User: The target is bacterial ribonuclease 3: MDYVTIENRIGYSFNDKDLINFAFTHKSSDRLKNYERLEFLGDAVIGAAIGEYLYYNFPDLPEGELSKYRAILVRLENLYKMAEGLKISEFILKERDDDTMNKVNKRIISNVYEAIIGAIFIDSSYKKAKEILLSHISRFNPDINKEIIVNVDFKTTLQEAIQKKTGNTPKYHVIEKKGPDHHSIFTVCVKIDNEIFGYGDGPSKKNAEQNAAKKALKKISRKIK
The starting minibinder is: MTDAQVEELIDAVEVLLDVAEEFLKDARESGSDDSREFAEYLLEIAGRVIEVLVEEFRERRRQ

Modelled complex:
Amino acid sequence: MDYVTIENRIGYSFNDKDLINFAFTHKSSDRLKNYERLEFLGDAVIGAAIGEYLYYNFPDLPEGELSKYRAILVRLENLYKMAEGLKISEFILKERDDDTMNKVNKRIISNVYEAIIGAIFIDSSYKKAKEILLSHISRFNPDINKEIIVNVDFKTTLQEAIQKKTGNTPKYHVIEKKGPDHHSIFTVCVKIDNEIFGYGDGPSKKNAEQNAAKKALKKISRKIK
Amino acid sequence: MTDAQVEELIDAVEVLLDVAEEFLKDARESGSDDSREFAEYLLEIAGRVIEVLVEEFRERRRQ
Repeated sequence: MDYVTIENRIGYSFNDKDLINFAFTHKSSDRLKNYERLEFLGDAVIGAAIGEYLYYNFPDLPEGELSKYRAILVRLENLYKMAEGLKISEFILKERDDDTMNKVNKRIISNVYEAIIGAIFIDSSYKKAKEILLSHISRFNPDINKEIIVNVDFKTTLQEAIQKKTGNTPKYHVIEKKGPDHHSIFTVCVKIDNEIFGYGDGPSKKNAEQNAAKKALKKISRKIK
Repeated sequence: MTDAQVEELIDAVEVLLDVAEEFLKDARESGSDDSREFAEYLLEIAGRVIEVLVEEFRERRRQ
């Protein structure tokens, strides 16, 4: 195994080379010394590190939004994307079942990535594993912080504004859904005291509701002024 | 960011500032701590979006 190349691509040099060997070994190649226990540990470390990052860097986000962004960052597709971007999947050791089974699938690649983070945790510390993980997240998700910061929740804003003034709650109604199921456009209105205050459209019900809420806030601001 | 995305963020800031201004007016006239706190919350959100917009314009100037 070319440790120097792998370690340069990961951004961490292992003290115990057995850990990096285990992290890259599928159970088909070695039933005892493989990535599965490191993967189990790495999954916990990744969840904690990303949760901690989101908690401290976005103190105004409610739990539901924190959970949403953590799920996006820890999901199989994102772990796979990061491992492929690091160009480390070619070093995975897996026994072939036949001539058509040469390739390592997305599940195995993402599991190896988790095992690498678990291995760094064992070889060094939580702090180092977190540092390495977050550097990969920053490199392969460069716009994630901007996306989180600019996600203004107009529905919540409208609800708070109306509750403070009248005690009422905005109500949303789907007016129309156009297009095929995979390219639908929703049109939604928002009512306050049975009066329509805004319309919004979007590719999902939730997006259309946010746009309707934004329109309602503009209308309310003009009436108050 | 696209020009459309930038315009969307500018519009969001305008909405947040307009609502915050109204609640600050209410807080001044009534002494309401709730109105003041809500306005401060909106201003904090608007400030974060403004920082993103400022960085976008700085990046465009470098290019």

Model: All structures and binding effects discussed here are predicted, not measured.

User: Is the E8->D + I45->E design worth pursuing for binding?

Model: Yes, it is predicted to bind better and becomes the incumbent. Position 8 still only grazes target K214, and position 45 loses most of its contact with target V152. Neither explains the gain, though a new salt bridge from binder E22 to target K165 may contribute.

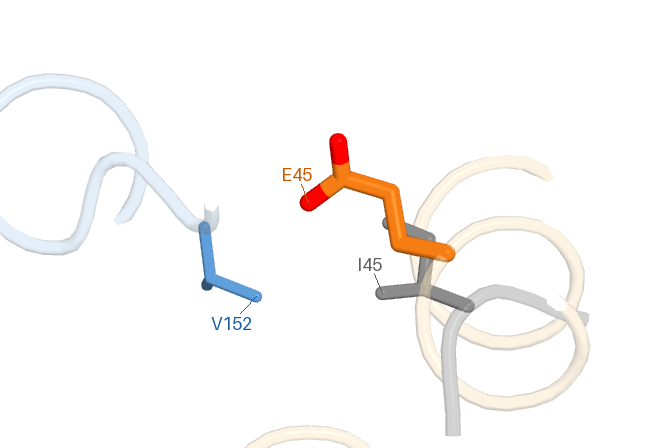
I45->E beside target V152, with the old side chain gray, the new one orange and target residues blue. The close-ups each come from a single predicted structure, whose polar contacts are dashed; only those that persist from model to model count as bonds in the text.

User: Does L16->F + S30->N make the binder stick better?

Model: No, predicted binding worsens. In the incumbent, L16 rests against target V152, while S30 has no stable contact. Phenylalanine may be too bulky at 16, but the design cannot be placed reliably on the target.

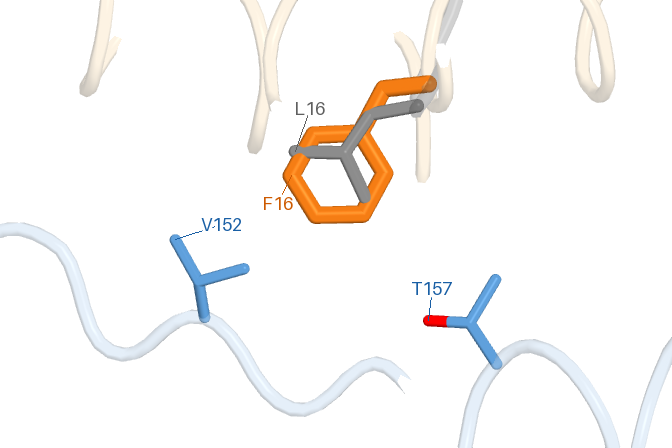
L16->F near target V152 and T157.

User: Would F23->W + E45->R + V52->T + E56->Q be a stronger or a weaker candidate?

Model: Much weaker, the predictions suggest. Binder F23 lies against target A161, K164 and K165, and binder V52 against I149 and V150; the other two hardly reach the target. Disturbing those nonpolar contacts may be the cost, though the new arrangement is uncertain.

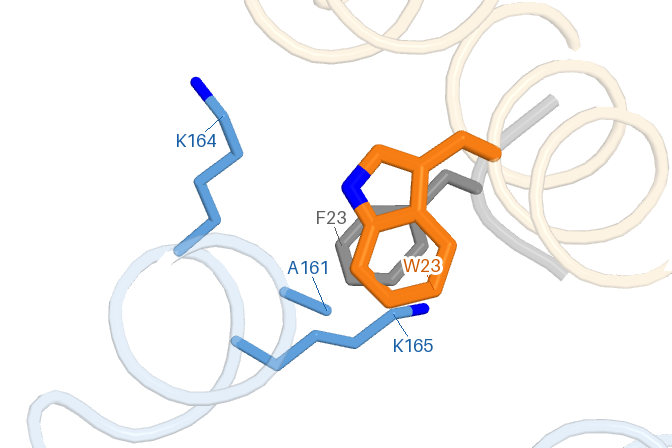
F23->W near target A161, K164 and K165.

User: Is V19->T worth pursuing?

Model: No, it is predicted to bind worse, with no dependable bound structure. Binder V19 touches target L217. Threonine is similar in size but swaps a methyl for a hydroxyl, which probably suits that leucine poorly.

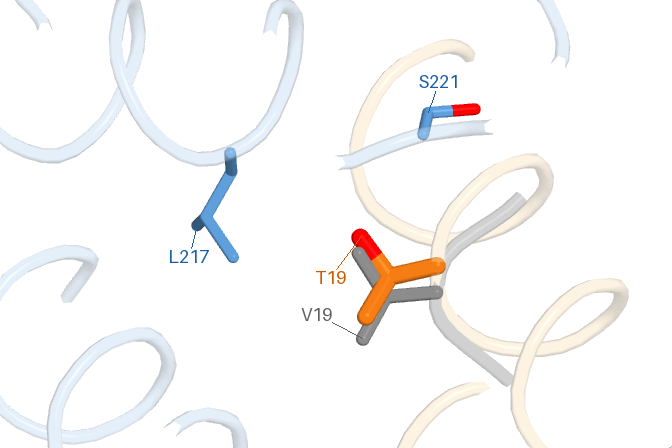
V19->T near target L217 and S221.

User: Does D11->E + L16->Q + E22->K + E56->Q improve binding?

Model: No, computed binding is far worse, and the new contacts are unclear. The incumbent's D11 pairs with target K214 and K218, its E22 pairs with K165, and its L16 meets V152. Putting polar glutamine against that valine is one plausible cause among several.

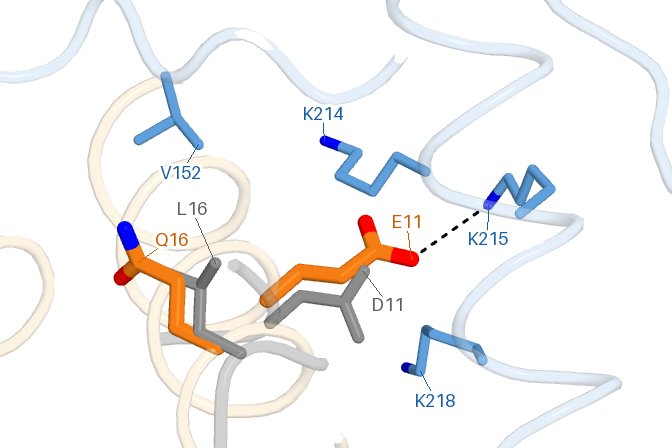
D11->E + L16->Q near target V152, K214 and K218.

User: Would E22->K + S35->D + E45->Q be stronger or weaker?

Model: Stronger, by prediction, so it becomes the incumbent. Binder K22 gives up the salt bridge to target K165, now a nearby like charge, but lies along target I220 and I224. Binder D26 and the new D35 pair with K165 instead, which may compensate, and binder R48 pairs with target D60. Position 45 still only brushes target V152.

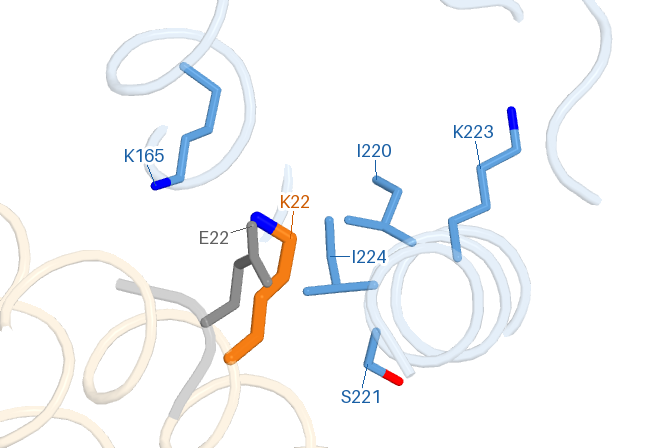
E22->K near target K165, I220 and I224.

User: Is D11->Q + F38->D + R48->M worth taking further?

Model: No, it is expected to bind far worse, and its placement is unresolved. The substitutions remove charges that pair with target K214, K218 and D60, along with the ring covering target E160, A161 and K164. Binder D38 might also repel E160.

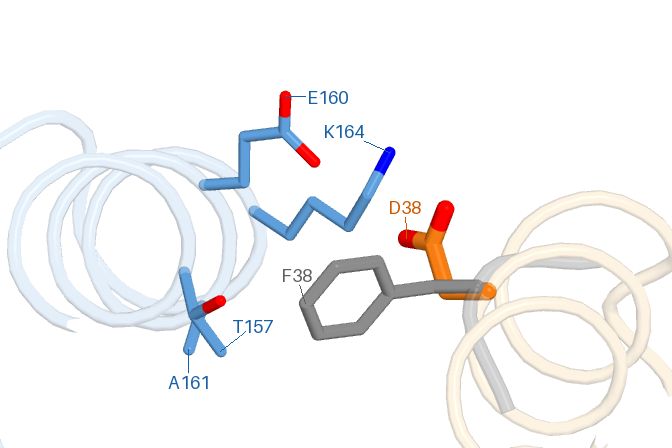
F38->D overlaid on the incumbent's pose, near target E160, A161 and K164.

User: Does Y41->S help the binder stick?

Model: Yes, predicted binding improves, and the substitution is kept. Tyrosine and serine both make only marginal contact with target D60, so the contacts do not explain the gain.

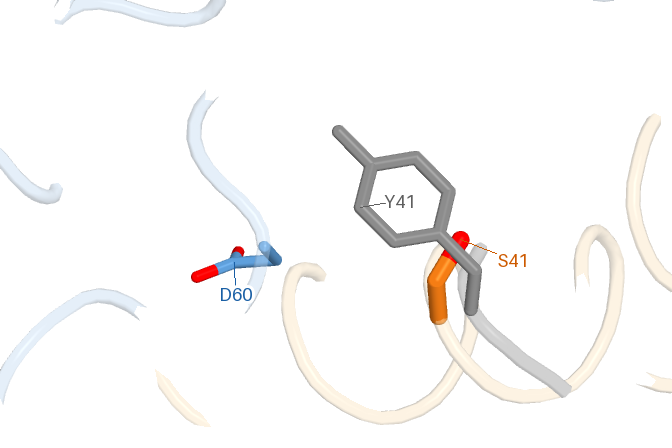
Y41->S near target D60.

User: Would V15->T + V19->R + D35->S make a stronger or a weaker binder?

Model: A much weaker one in the predictions, with no clear binding geometry. The incumbent's V15 nestles among target F154, K214, L217 and K218, and its V19 also meets L217. Polar replacements probably spoil this patch, while serine at 35 cannot keep the salt bridge to target K165.

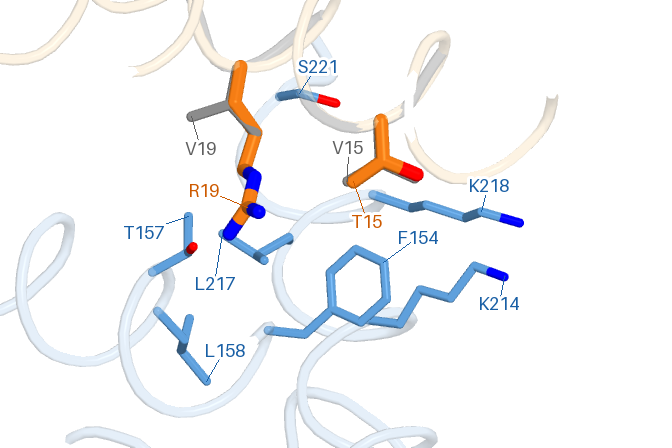
V15->T + V19->R overlaid on the incumbent's pose, near target F154, L217 and K218.

User: Is L9->V + A12->L + R48->G worth pursuing?

Model: No, modelled binding is far worse. Binder L9 contacts target V150, binder A12 contacts F154, and binder R48 reaches D60 and I149. Leucine may crowd position 12, and glycine removes a side chain and may loosen the helix, but no trustworthy structure settles this.

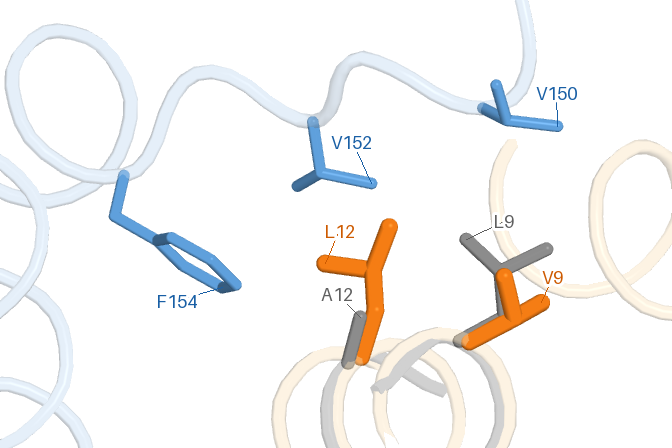
A12->L + L9->V overlaid on the incumbent's pose, near target V150, V152 and F154.

User: Does A12->T + D26->E + E44->R + G47->A tighten binding?

Model: Yes, it is predicted to, and all four carry forward. Binder T12 keeps target F154, adds V152 and hydrogen-bonds to K214, which binder D8 now engages too. Binder R44 takes over from R48 in pairing with target D60, although binder V15 loses F154. Position 26 keeps its bridge to target K165, and 47 stays out of contact. The added contacts may explain the gain, but no substitution is tested alone.

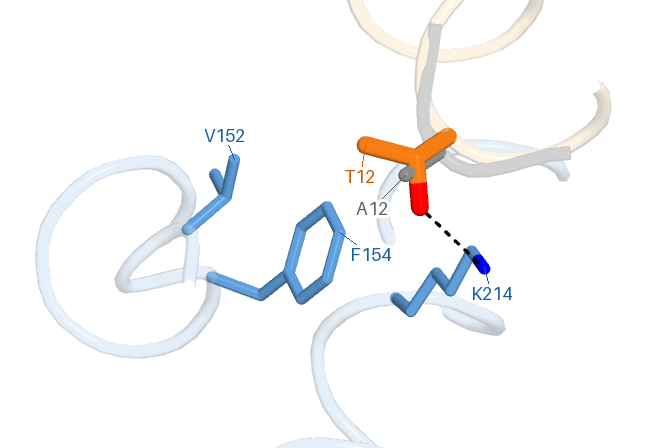
A12->T near target V152, F154 and K214.

User: Would D8->S + D35->N + F38->H + R48->H be stronger or weaker?

Model: Much weaker, as modelled. Salt bridges from positions 8 and 35 to target K214 and K165 give way to hydrogen bonds with K214 and K164. Binder H38 loses target A161, while binder H48 loses N57 and F58 and scarcely reaches I149. Reduced charge pairing and packing may both matter.

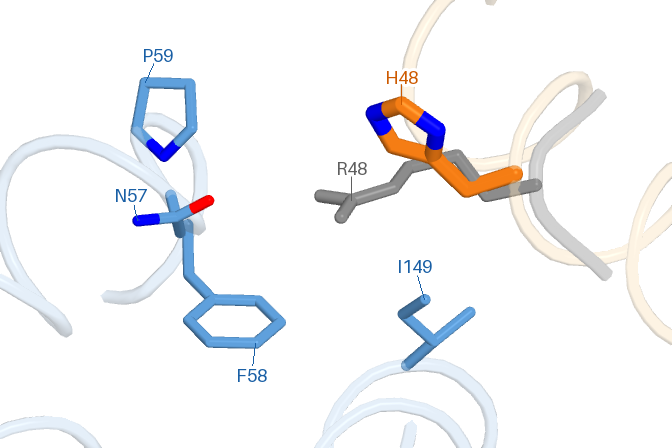
R48->H near target N57, F58 and I149.

User: Is K22->A + E26->D + F38->R worth following up?

Model: No, it is predicted to bind worse. Position 22 loses target I220, and position 38 loses target A161. Binder D26 still pairs with target K165, but binder F23 loses that lysine and D35 switches to target K164. Thinner nonpolar contact is a likely cause.

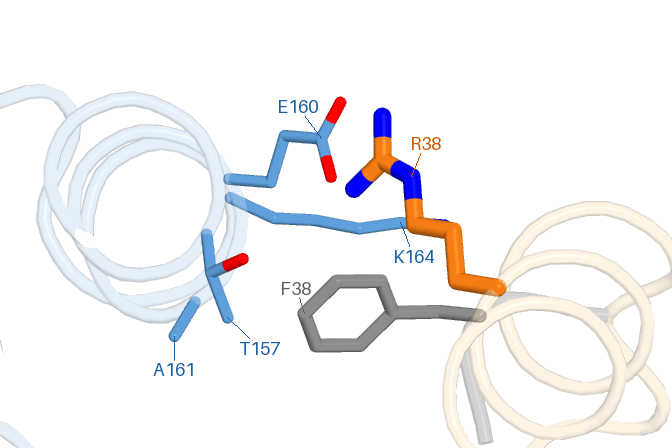
F38->R near target E160, A161 and K164.

User: Does D8->E + D35->Y + V49->W make it stick better?

Model: No, computed binding is far worse. Binder W49 spreads from target I149 onto V150 and V152, but binder L9 and T12 lose those same valines, suggesting that the large ring displaces its neighbours. Position 35 also forfeits its salt bridge to target K165, while position 8 keeps its bridge to target K214.

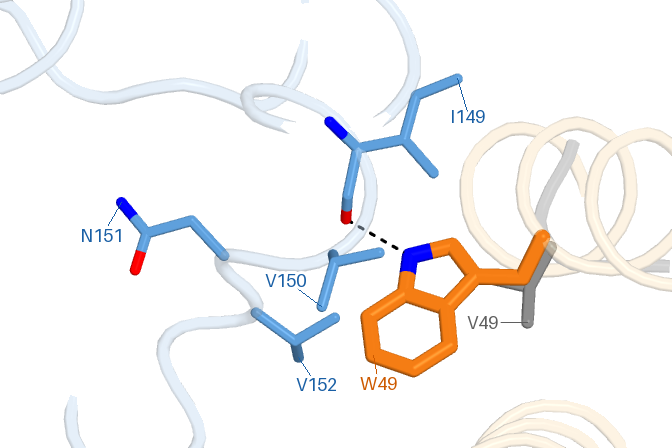
V49->W near target I149, V150 and V152.

User: Would V19->L + K22->Y + D34->I + V52->I be a stronger or a weaker candidate?

Model: Much weaker, by prediction. Binder I52 keeps target V150 but loses K146 and I149, and binder Y22 trades target I220 for K165. Positions 19 and 34 keep similar contacts, while binder V15 loses target K214. The larger side chains may fit less snugly, though their effects cannot be separated.

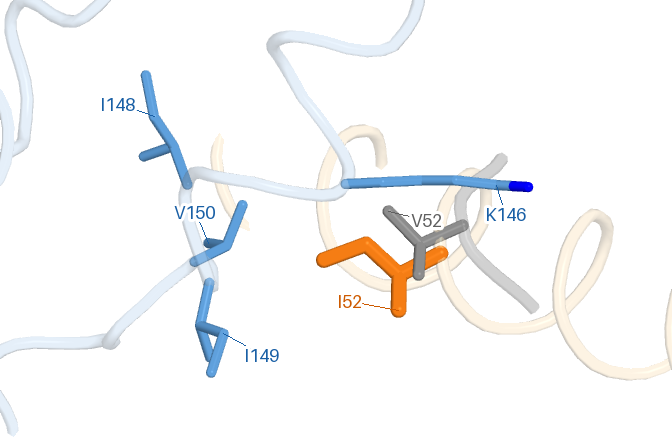
V52->I near target K146, I149 and V150.

User: Which design is best overall?

Model: The incumbent, carrying E8->D + A12->T + E22->K + D26->E + S35->D + Y41->S + E44->R + I45->Q + G47->A, is predicted to bind far better than the start, with a confidently modelled interface. Its sequence is: MTDAQVEDLIDTVEVLLDVAEKFLKEARESGSDDDREFAESLLRQAARVIEVLVEEFRERRRQ

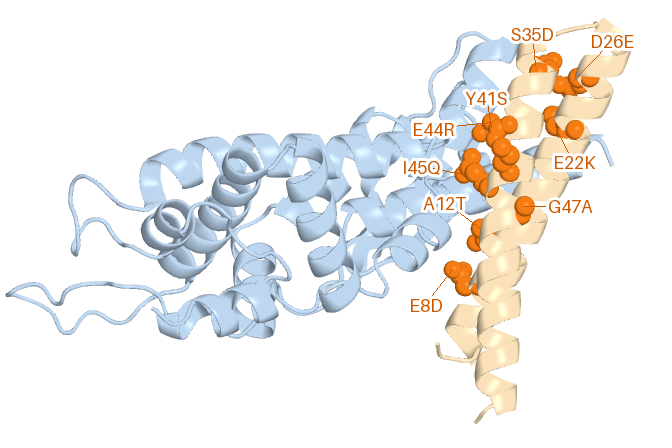
The final complex, with the target pale blue, the binder pale orange and side chains that differ from the start as orange spheres.

User: What does this target want from a binder?

Model: The predictions favor a closely fitted, mostly nonpolar core. Binder L9, T12, L16, V49 and V52 cover target I149, V150, V152 and F154. Binder V15 and V19 meet target L217, binder F23 and F38 flank target A161, and the long chain of binder K22 reaches target I220 and I224.

Around that core, they favor complementary charges: acids at binder 8 and 11 for target K214 and K218, and at 26 and 35 for target K165. Serine at 41 and arginine at 44 engage target D60, while arginine at 48 spans target N57, F58 and I149.

They argue against a polar residue at 19 and, less certainly because those substitutions come in groups, against bulkier core residues, replacing either phenylalanine, shortening R48 or neutralizing the acids that face the target's lysines.